A lysine stands out at this site, offering a charged tip for hydrogen bonds and a long carbon stem for packing, beside helices lined with phenylalanine, leucine and isoleucine. It belongs to our target, an archaeal transcriptional regulator of the PadR-like family.

Target sequence: MVELLKCTNKKGKKLGLITIYIFHTLKKKPKSGYEILSEIRQKCGNEWSPSKGTIYPLLKQLEQEQLIRIKNVGPRSKNIFELSPKGRRLLLSMCKEKKELKERFSYFRNLFADILGQEKMDIFNLILEIKETSITKSKKGEVKRILQNCLSKLKKIE

The binder has 64 residues and four helices.

Starting binder: SLKEKVEKLIEAFKKENKDLTEFQDFMFSDDVVEILKTFADFNSKQIKELKKYLEDQYKKYFKQ

A model of the two together, with the target as the first chain:
Amino acid sequence: MVELLKCTNKKGKKLGLITIYIFHTLKKKPKSGYEILSEIRQKCGNEWSPSKGTIYPLLKQLEQEQLIRIKNVGPRSKNIFELSPKGRRLLLSMCKEKKELKERFSYFRNLFADILGQEKMDIFNLILEIKETSITKSKKGEVKRILQNCLSKLKKIE
Amino acid sequence: SLKEKVEKLIEAFKKENKDLTEFQDFMFSDDVVEILKTFADFNSKQIKELKKYLEDQYKKYFKQ
């Protein structure tokens, strides 16, 4: 995650942009490597397009990192890729979609804070921070237990 | 009630942002929604107690 964002040279920056495009296009629809390459060539022109020798090793690396996965094997043994849950979370954290998501969520947060007040909004933000940290530390089971225990205690307080 | 207003706001967000399914599932999982609805009518004293509990749990399991 962080290494893709920290790349500053033209080769690393170009690789990061291609990765972001792959995530975005697979979010919309599962596709073969050939379809992905064809889309890039159509949008960017042949001069800026990656070669087969660049795109296919990148797809293999992303699959090995569990950021994309093979949904099925199509005709002539073509792999059909889809964006994994891990890849979707990475995309949410990275780019223009994260900015758009923040803008949509900011409007919701303002409405939520208007209804409940800032103290209750702080609780919601803390719950989200706990859930986000659990992903980073691979402790999803503990989060479920914490939230279920929280719910049980809340019902007794009321 | 505030509980009903919270329910309506969450549903309105889900309807207006159907293209954000993964985000909605993360933000508004069933347990999070139930917690939000339960504390919606809490007073400030109850909220401070809830905050303390969650902060303690965060320290215990994640701040190592």

All structures and binding effects here are computed estimates, untested by experiment. Each design adds mutations to the running best, initially the starting binder, and is compared with it. Mutations always belong to the binder. Among the residues discussed, those numbered up to 64 are the binder's, and those above 100 are the target's.

## Design 1

What does S29N + L36T do to binding?

Prediction: Nothing notable; binding holds steady. In the loop before helix 3, N29 gives up serine's hydrogen bond to the target's K131. Within that helix, the smaller, polar T36 keeps F112 but loses F124. The binder's F39 picks up F124, which may compensate. The starting binder stays the running best.

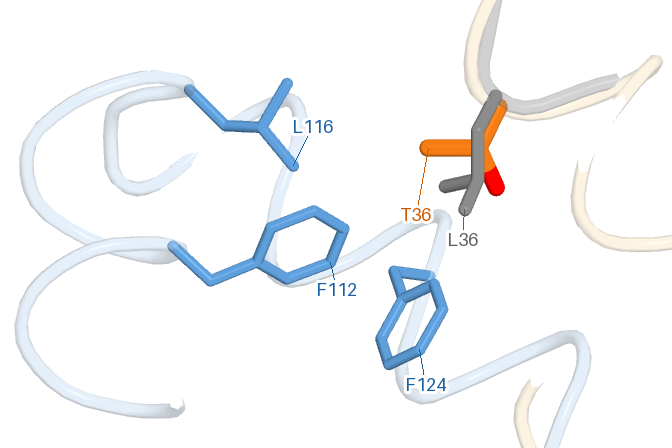
L36T near the target's F112, L116 and F124, with the old side chain gray, the new one orange and target residues blue. Dashes in these pictures mark polar contacts in a single prediction; the text counts only contacts that most of the models share.

## Design 2

Is binding increased, decreased or unchanged by V32I + I35V?

Prediction: Essentially unchanged. These helix 3 mutations add a carbon at one position and remove one at the other. I32 retains I127 and K131 but loses F124, while V35 retains L147 and L151 but loses C150 and L154. Both remain hydrophobic, perhaps enough for this greasy surface.

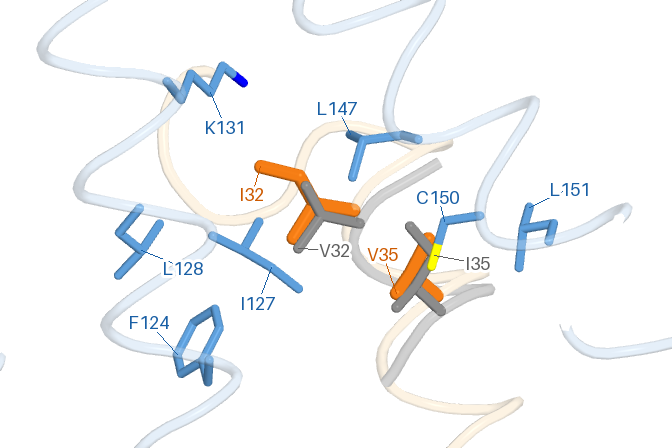
V32I and I35V among the target's F124, I127, K131, L147, C150 and L151.

## Design 3

Claim: V32A + F42W binds better than the running best. Agree or disagree?

Prediction: Disagree; it binds worse. Alanine cannot reach F124 and I127 as valine does, and only grazes K131. In the loop after helix 3, W42 preserves phenylalanine's contacts and adds I157. Lost packing at position 32 is the likelier cause, though neither mutation is tested alone.

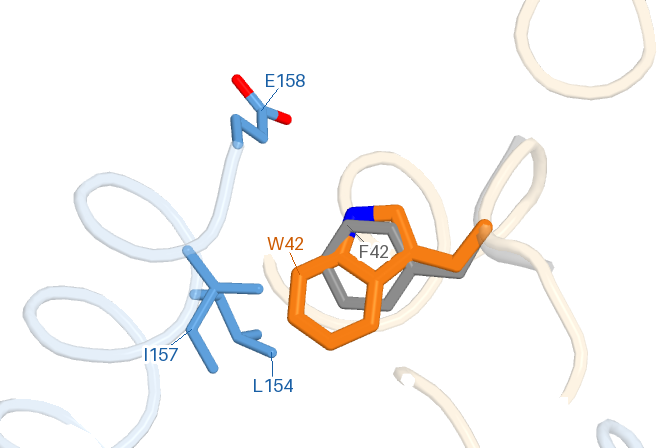
F42W beside the target's L154, I157 and E158.

## Design 4

Would Y53H + F62N be worth keeping for binding?

Prediction: Not especially; binding barely changes. On helix 4, H53 keeps K153 but lets go of C150. F62 lies against I130, T133, S134, K139 and I146, with a backbone hydrogen bond to K137, whereas N62 merely brushes T133 and K137. That broad aromatic contact apparently matters less than its size suggests.

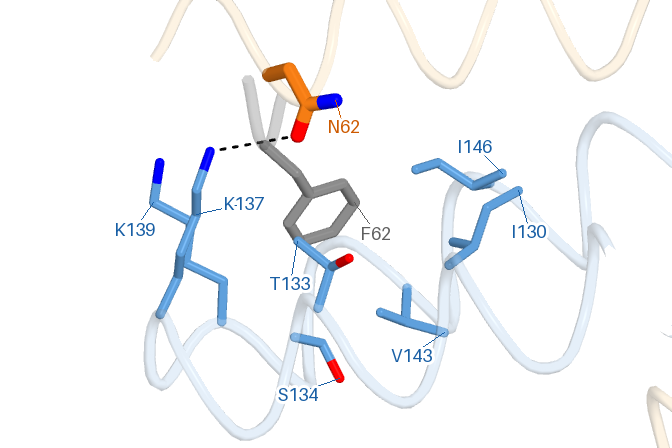
F62N near the target's I130, T133, S134, K137, K139 and I146.

## Design 5

May I ask whether F13H + F26W is bad news for binding?

Prediction: It is neither good nor bad. H13, on helix 1, still meets F108 despite its more polar ring. W26, on helix 2, keeps the backbone hydrogen bond to K131 and extends its packing to L128. Elsewhere, contacts with F105, I115 and I130 slip away, possibly cancelling any gain.

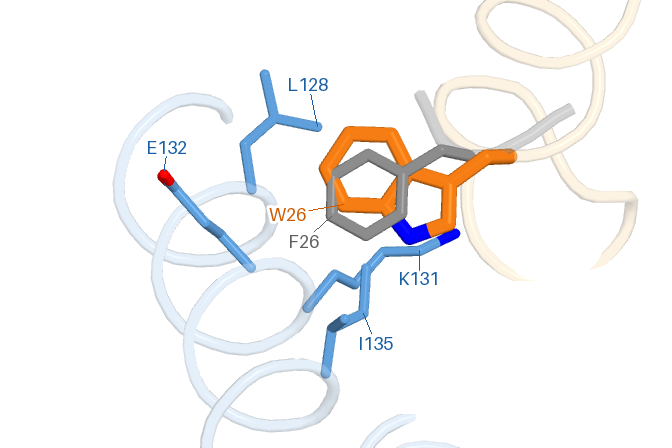
F26W against the target's L128, K131, E132 and I135.

## Design 6

How does I35M + Y53L affect binding?

Prediction: It stays about level. Flexible M35 keeps L147 and L151 and trades C150 and L154 for I127. L53 retains tyrosine's contacts with C150 and K153 and adds L154. This stretch of the target seems to accept several hydrophobic shapes.

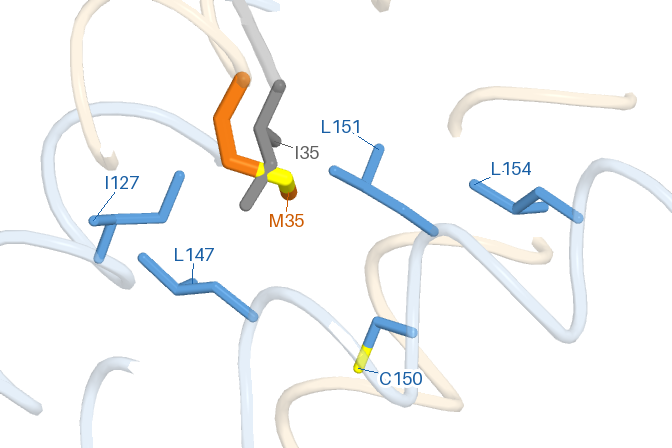
I35M among the target's I127, L147, C150, L151 and L154.

## Design 7

How would you classify binding with K5A + S44G: increased, decreased or unchanged?

Prediction: Unchanged, or nearly so. On helix 1, alanine touches I115 as lysine does. At the start of helix 4, glycine lacks serine's hydroxyl and loses the hydrogen bond to E119. Such a bond may be worth little when water can replace it.

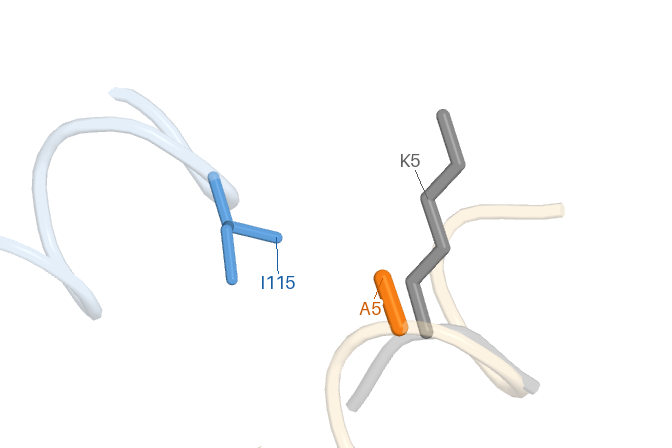
K5A next to the target's I115.

## Design 8

L9A + D31E makes a better binder than the running best: do you agree?

Prediction: Disagree; it is about equal. L9 on helix 1 nestles among F108, L111, F112 and I115, while A9 reaches only F112. E31 on helix 3 keeps both aspartate's charge and its contact with L147. The contacts do not explain why shedding so much packing costs so little.

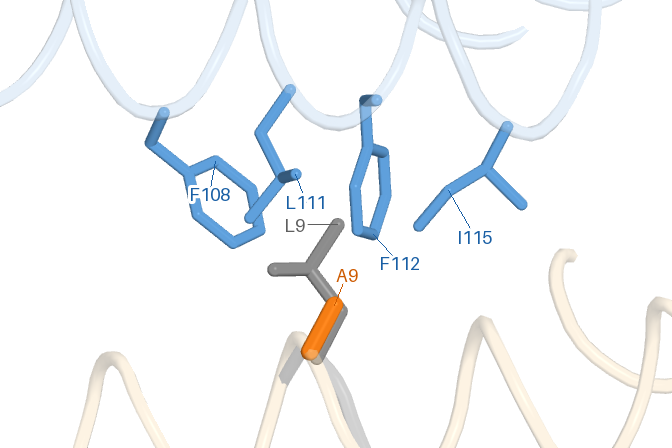
L9A facing the target's F108, L111, F112 and I115.

## Design 9

If M27I + L50E were adopted, would binding benefit?

Prediction: No, it declines sharply, and the model finds no reliable placement for the binder. In the running best, M27 on helix 2 contacts F105, F124 and L128, and L50 on helix 4 rests on I123 and L154. Burying glutamate between those hydrocarbons would be costly, although branched isoleucine may also fit poorly at position 27.

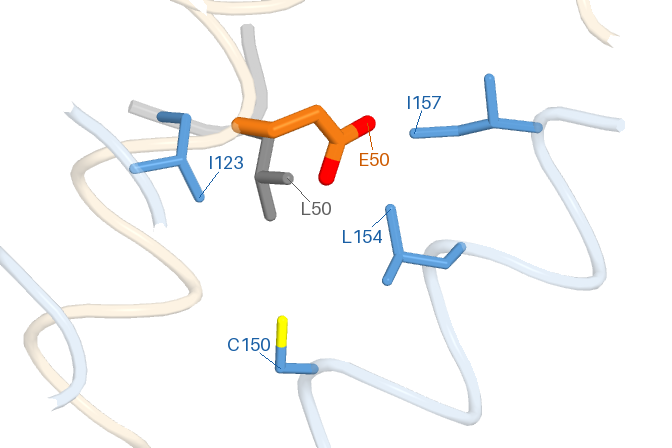
L50E laid onto the earlier design's pose, near the target's I123, C150, L154 and I157.

## Design 10

Is V32R + Y61W bad news for binding?

Prediction: Yes, very bad news, with no trustworthy bound arrangement. Arginine brings bulk and positive charge where valine fits against F124, I127 and the likewise positive K131. That mismatch is a plausible cause, but tryptophan could also disturb the end of helix 4, where Y61 rests on E142 and I146.

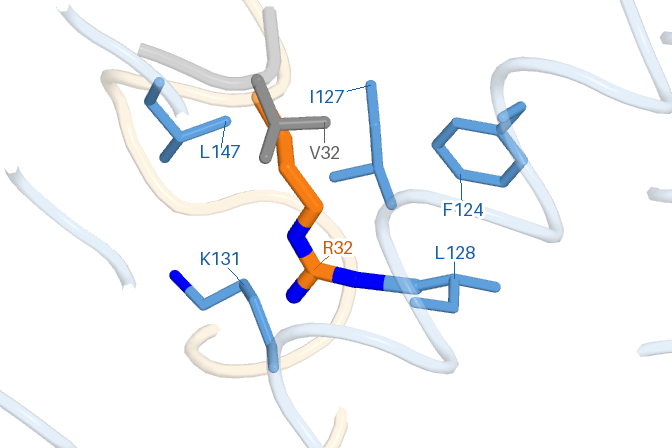
V32R with the target's F124, I127, L128, K131 and L147.

## Design 11

What does F26L + S44R do to binding?

Prediction: Very little. L26 loses E132 but keeps I135 and K131, including the backbone hydrogen bond, which needs no aromatic ring. R44 replaces serine's hydrogen bond to E119 with a salt bridge. With serine, glycine and arginine all tolerated, position 44 looks permissive.

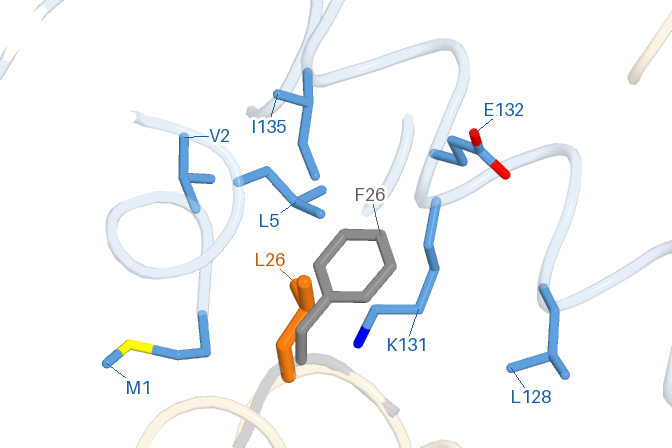
F26L near the target's L128, K131, E132 and I135.

## Design 12

With F23N + L36M, is binding increased, decreased or unchanged?

Prediction: Roughly unchanged. On helix 2, the small, polar N23 keeps L101 but loses phenylalanine's contact with F105. M36 takes over leucine's packing on F112 and F124, as suits another hydrophobic chain. The ring at position 23 appears dispensable here.

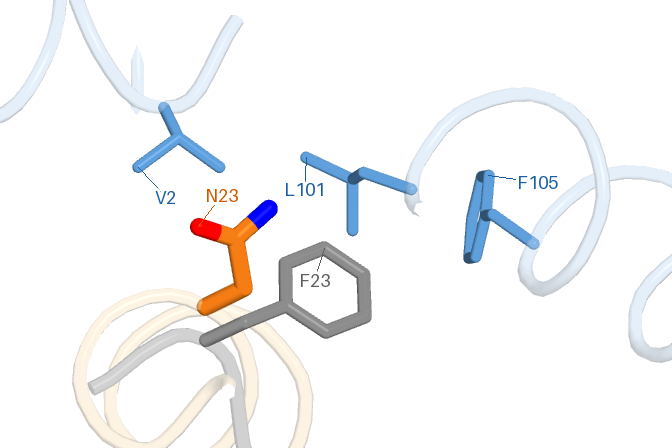
F23N beside the target's L101 and F105.

## Design 13

Claim: M27F + E49Q outperforms the running best as a binder. Agree or disagree?

Prediction: Disagree; the two are comparable. F27 keeps F105 and L128 but loses F124. On helix 4, neutral Q49 settles against I157, which glutamate only skims. Position 27 tolerates this hydrophobic replacement, adding to the suspicion that L50E drives the loss in design 9, without proving it.

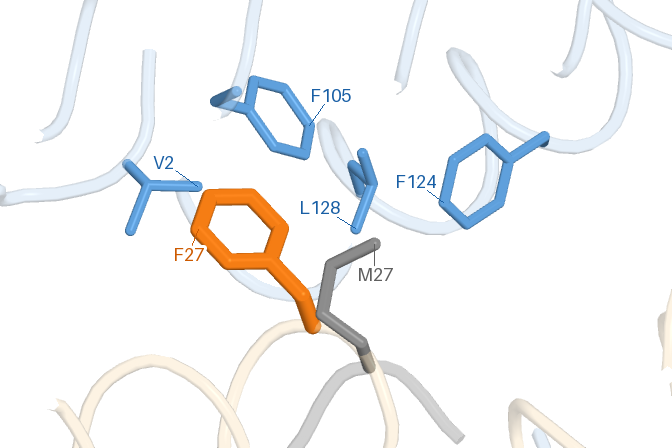
M27F among the target's F105, F124 and L128.

## Design 14

Is F28I + I47D worth keeping for binding purposes?

Prediction: No, binding falls steeply, and no dependable complex emerges. F28, in the loop after helix 2, normally meets the rings of F108 and F124. I47 on helix 4 packs against E119, K120 and I123. Aspartate would strip away that hydrophobic cover and put negative charge near E119, though losing the F28 ring may also contribute.

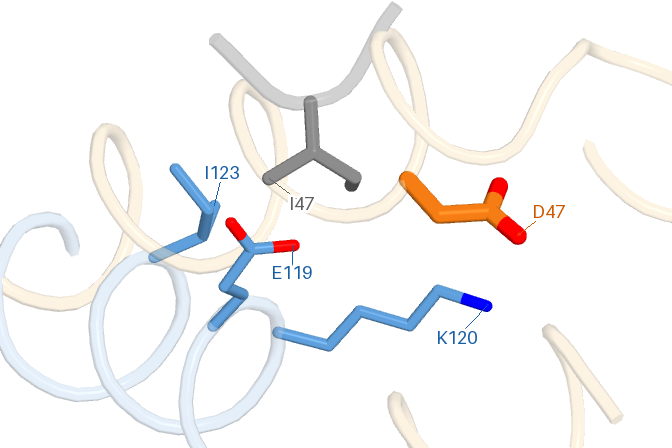
I47D laid onto the earlier design's pose, beside the target's E119, K120 and I123.

## Design 15

If you don't mind my asking, is I10W + Q46K bad news for binding?

Prediction: Neither good nor bad. I10 on helix 1 scarcely reaches F108, and the larger tryptophan finds no lasting target contact. K46 on helix 4 keeps glutamine's packing on I157 and adds a hydrogen bond to its backbone. Meanwhile M27 loses F105 and F124, perhaps offsetting that gain.

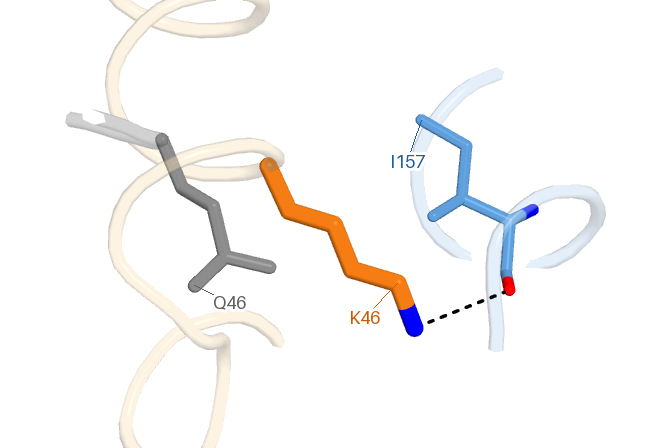
Q46K next to the target's I157.

## Design 16

What happens to binding with I47L + F62L?

Prediction: It strengthens. L47 keeps isoleucine's contacts with E119, K120 and I123, while L62 gives up phenylalanine's broad patch and only brushes T133 and K137. Elsewhere, the binder's E49 gains a salt bridge with K153 and packs on I157, while F42 loses its backbone hydrogen bond to K120.

The mutated residues' own contacts do not explain the gain. Leucine favors helices and might let helix 4 settle better, but neither mutation can take sole credit. Both carry forward in the new running best.

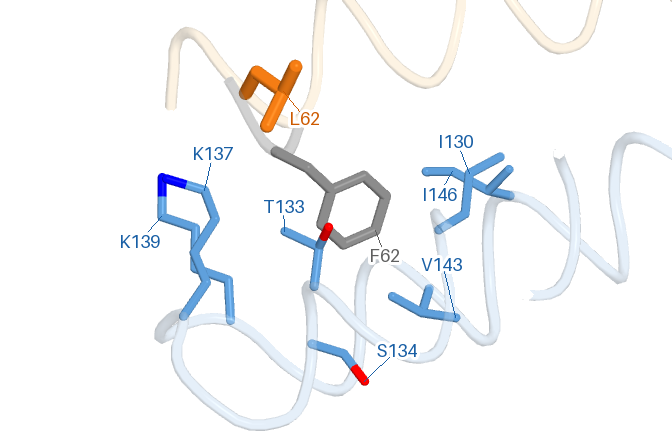
F62L near the target's I130, T133, S134, K137, K139 and I146.

## Design 17

Does D31L + Y53K leave binding increased, decreased or unchanged?

Prediction: Greatly decreased, with no credible binding pose. In the running best, D31 touches L147, and Y53 lies along N149, C150 and K153. Histidine and leucine are tolerated at position 53 in earlier designs, so repulsion between the new lysine and K153 is a reasonable suspect. Losing the negative charge at position 31 could matter too.

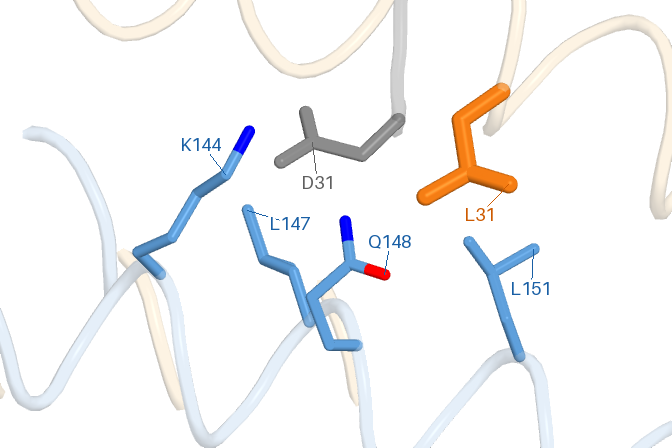
D31L laid onto the earlier design's pose, near the target's K144, L147, Q148 and L151.

## Design 18

Claim: L2D + K51R binds better than the running best. Agree or disagree?

Prediction: Agree, it binds better. At the start of helix 1, D2 keeps leucine's contact with L116 and adds a salt bridge to K120. On helix 4, R51 keeps lysine's packing on I123 and forms a salt bridge with D122, although Y58 loses a hydrogen bond to E129. Pairing opposite charges while preserving packing probably helps, but the individual contributions are unknown. Both mutations are kept.

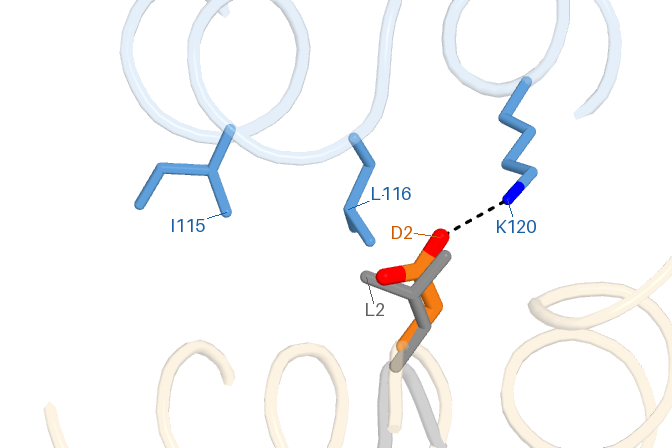
L2D beside the target's I115, L116 and K120.

## What the target wants

Design 18 is the overall best, carrying L2D + I47L + K51R + F62L. It is predicted to bind far better than the starting binder, with a confidently modeled interface.

Final binder: SDKEKVEKLIEAFKKENKDLTEFQDFMFSDDVVEILKTFADFNSKQLKELRKYLEDQYKKYLKQ

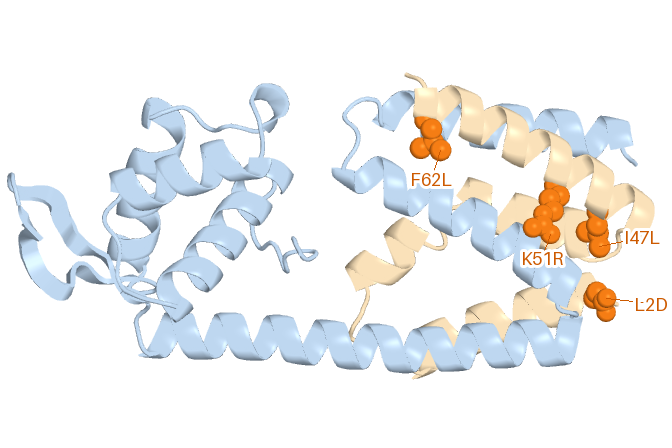
The final complex, with the target pale blue, the binder pale orange and side chains that differ from the start as orange spheres.

The predictions favor a hydrophobic center: valine or isoleucine at binder position 32 against I127 and K131, and leucines at 47 and 50 against I123. F28 is best preserved against F108 and F124, while positions 27 and 35 accept varied hydrophobic shapes. Around that center, the favored design pairs opposite charges, matching the binder's D2, E49 and R51 with the target's K120, K153 and D122.

Positions 5, 9, 23, 26 and 44 appear forgiving, and position 62 needs no aromatic ring. The predictions argue against charge at 32, 47 or 50, against shrinking 32 to alanine, and against combining leucine at 31 with lysine at 53. Each of these warnings is an inference from paired mutations.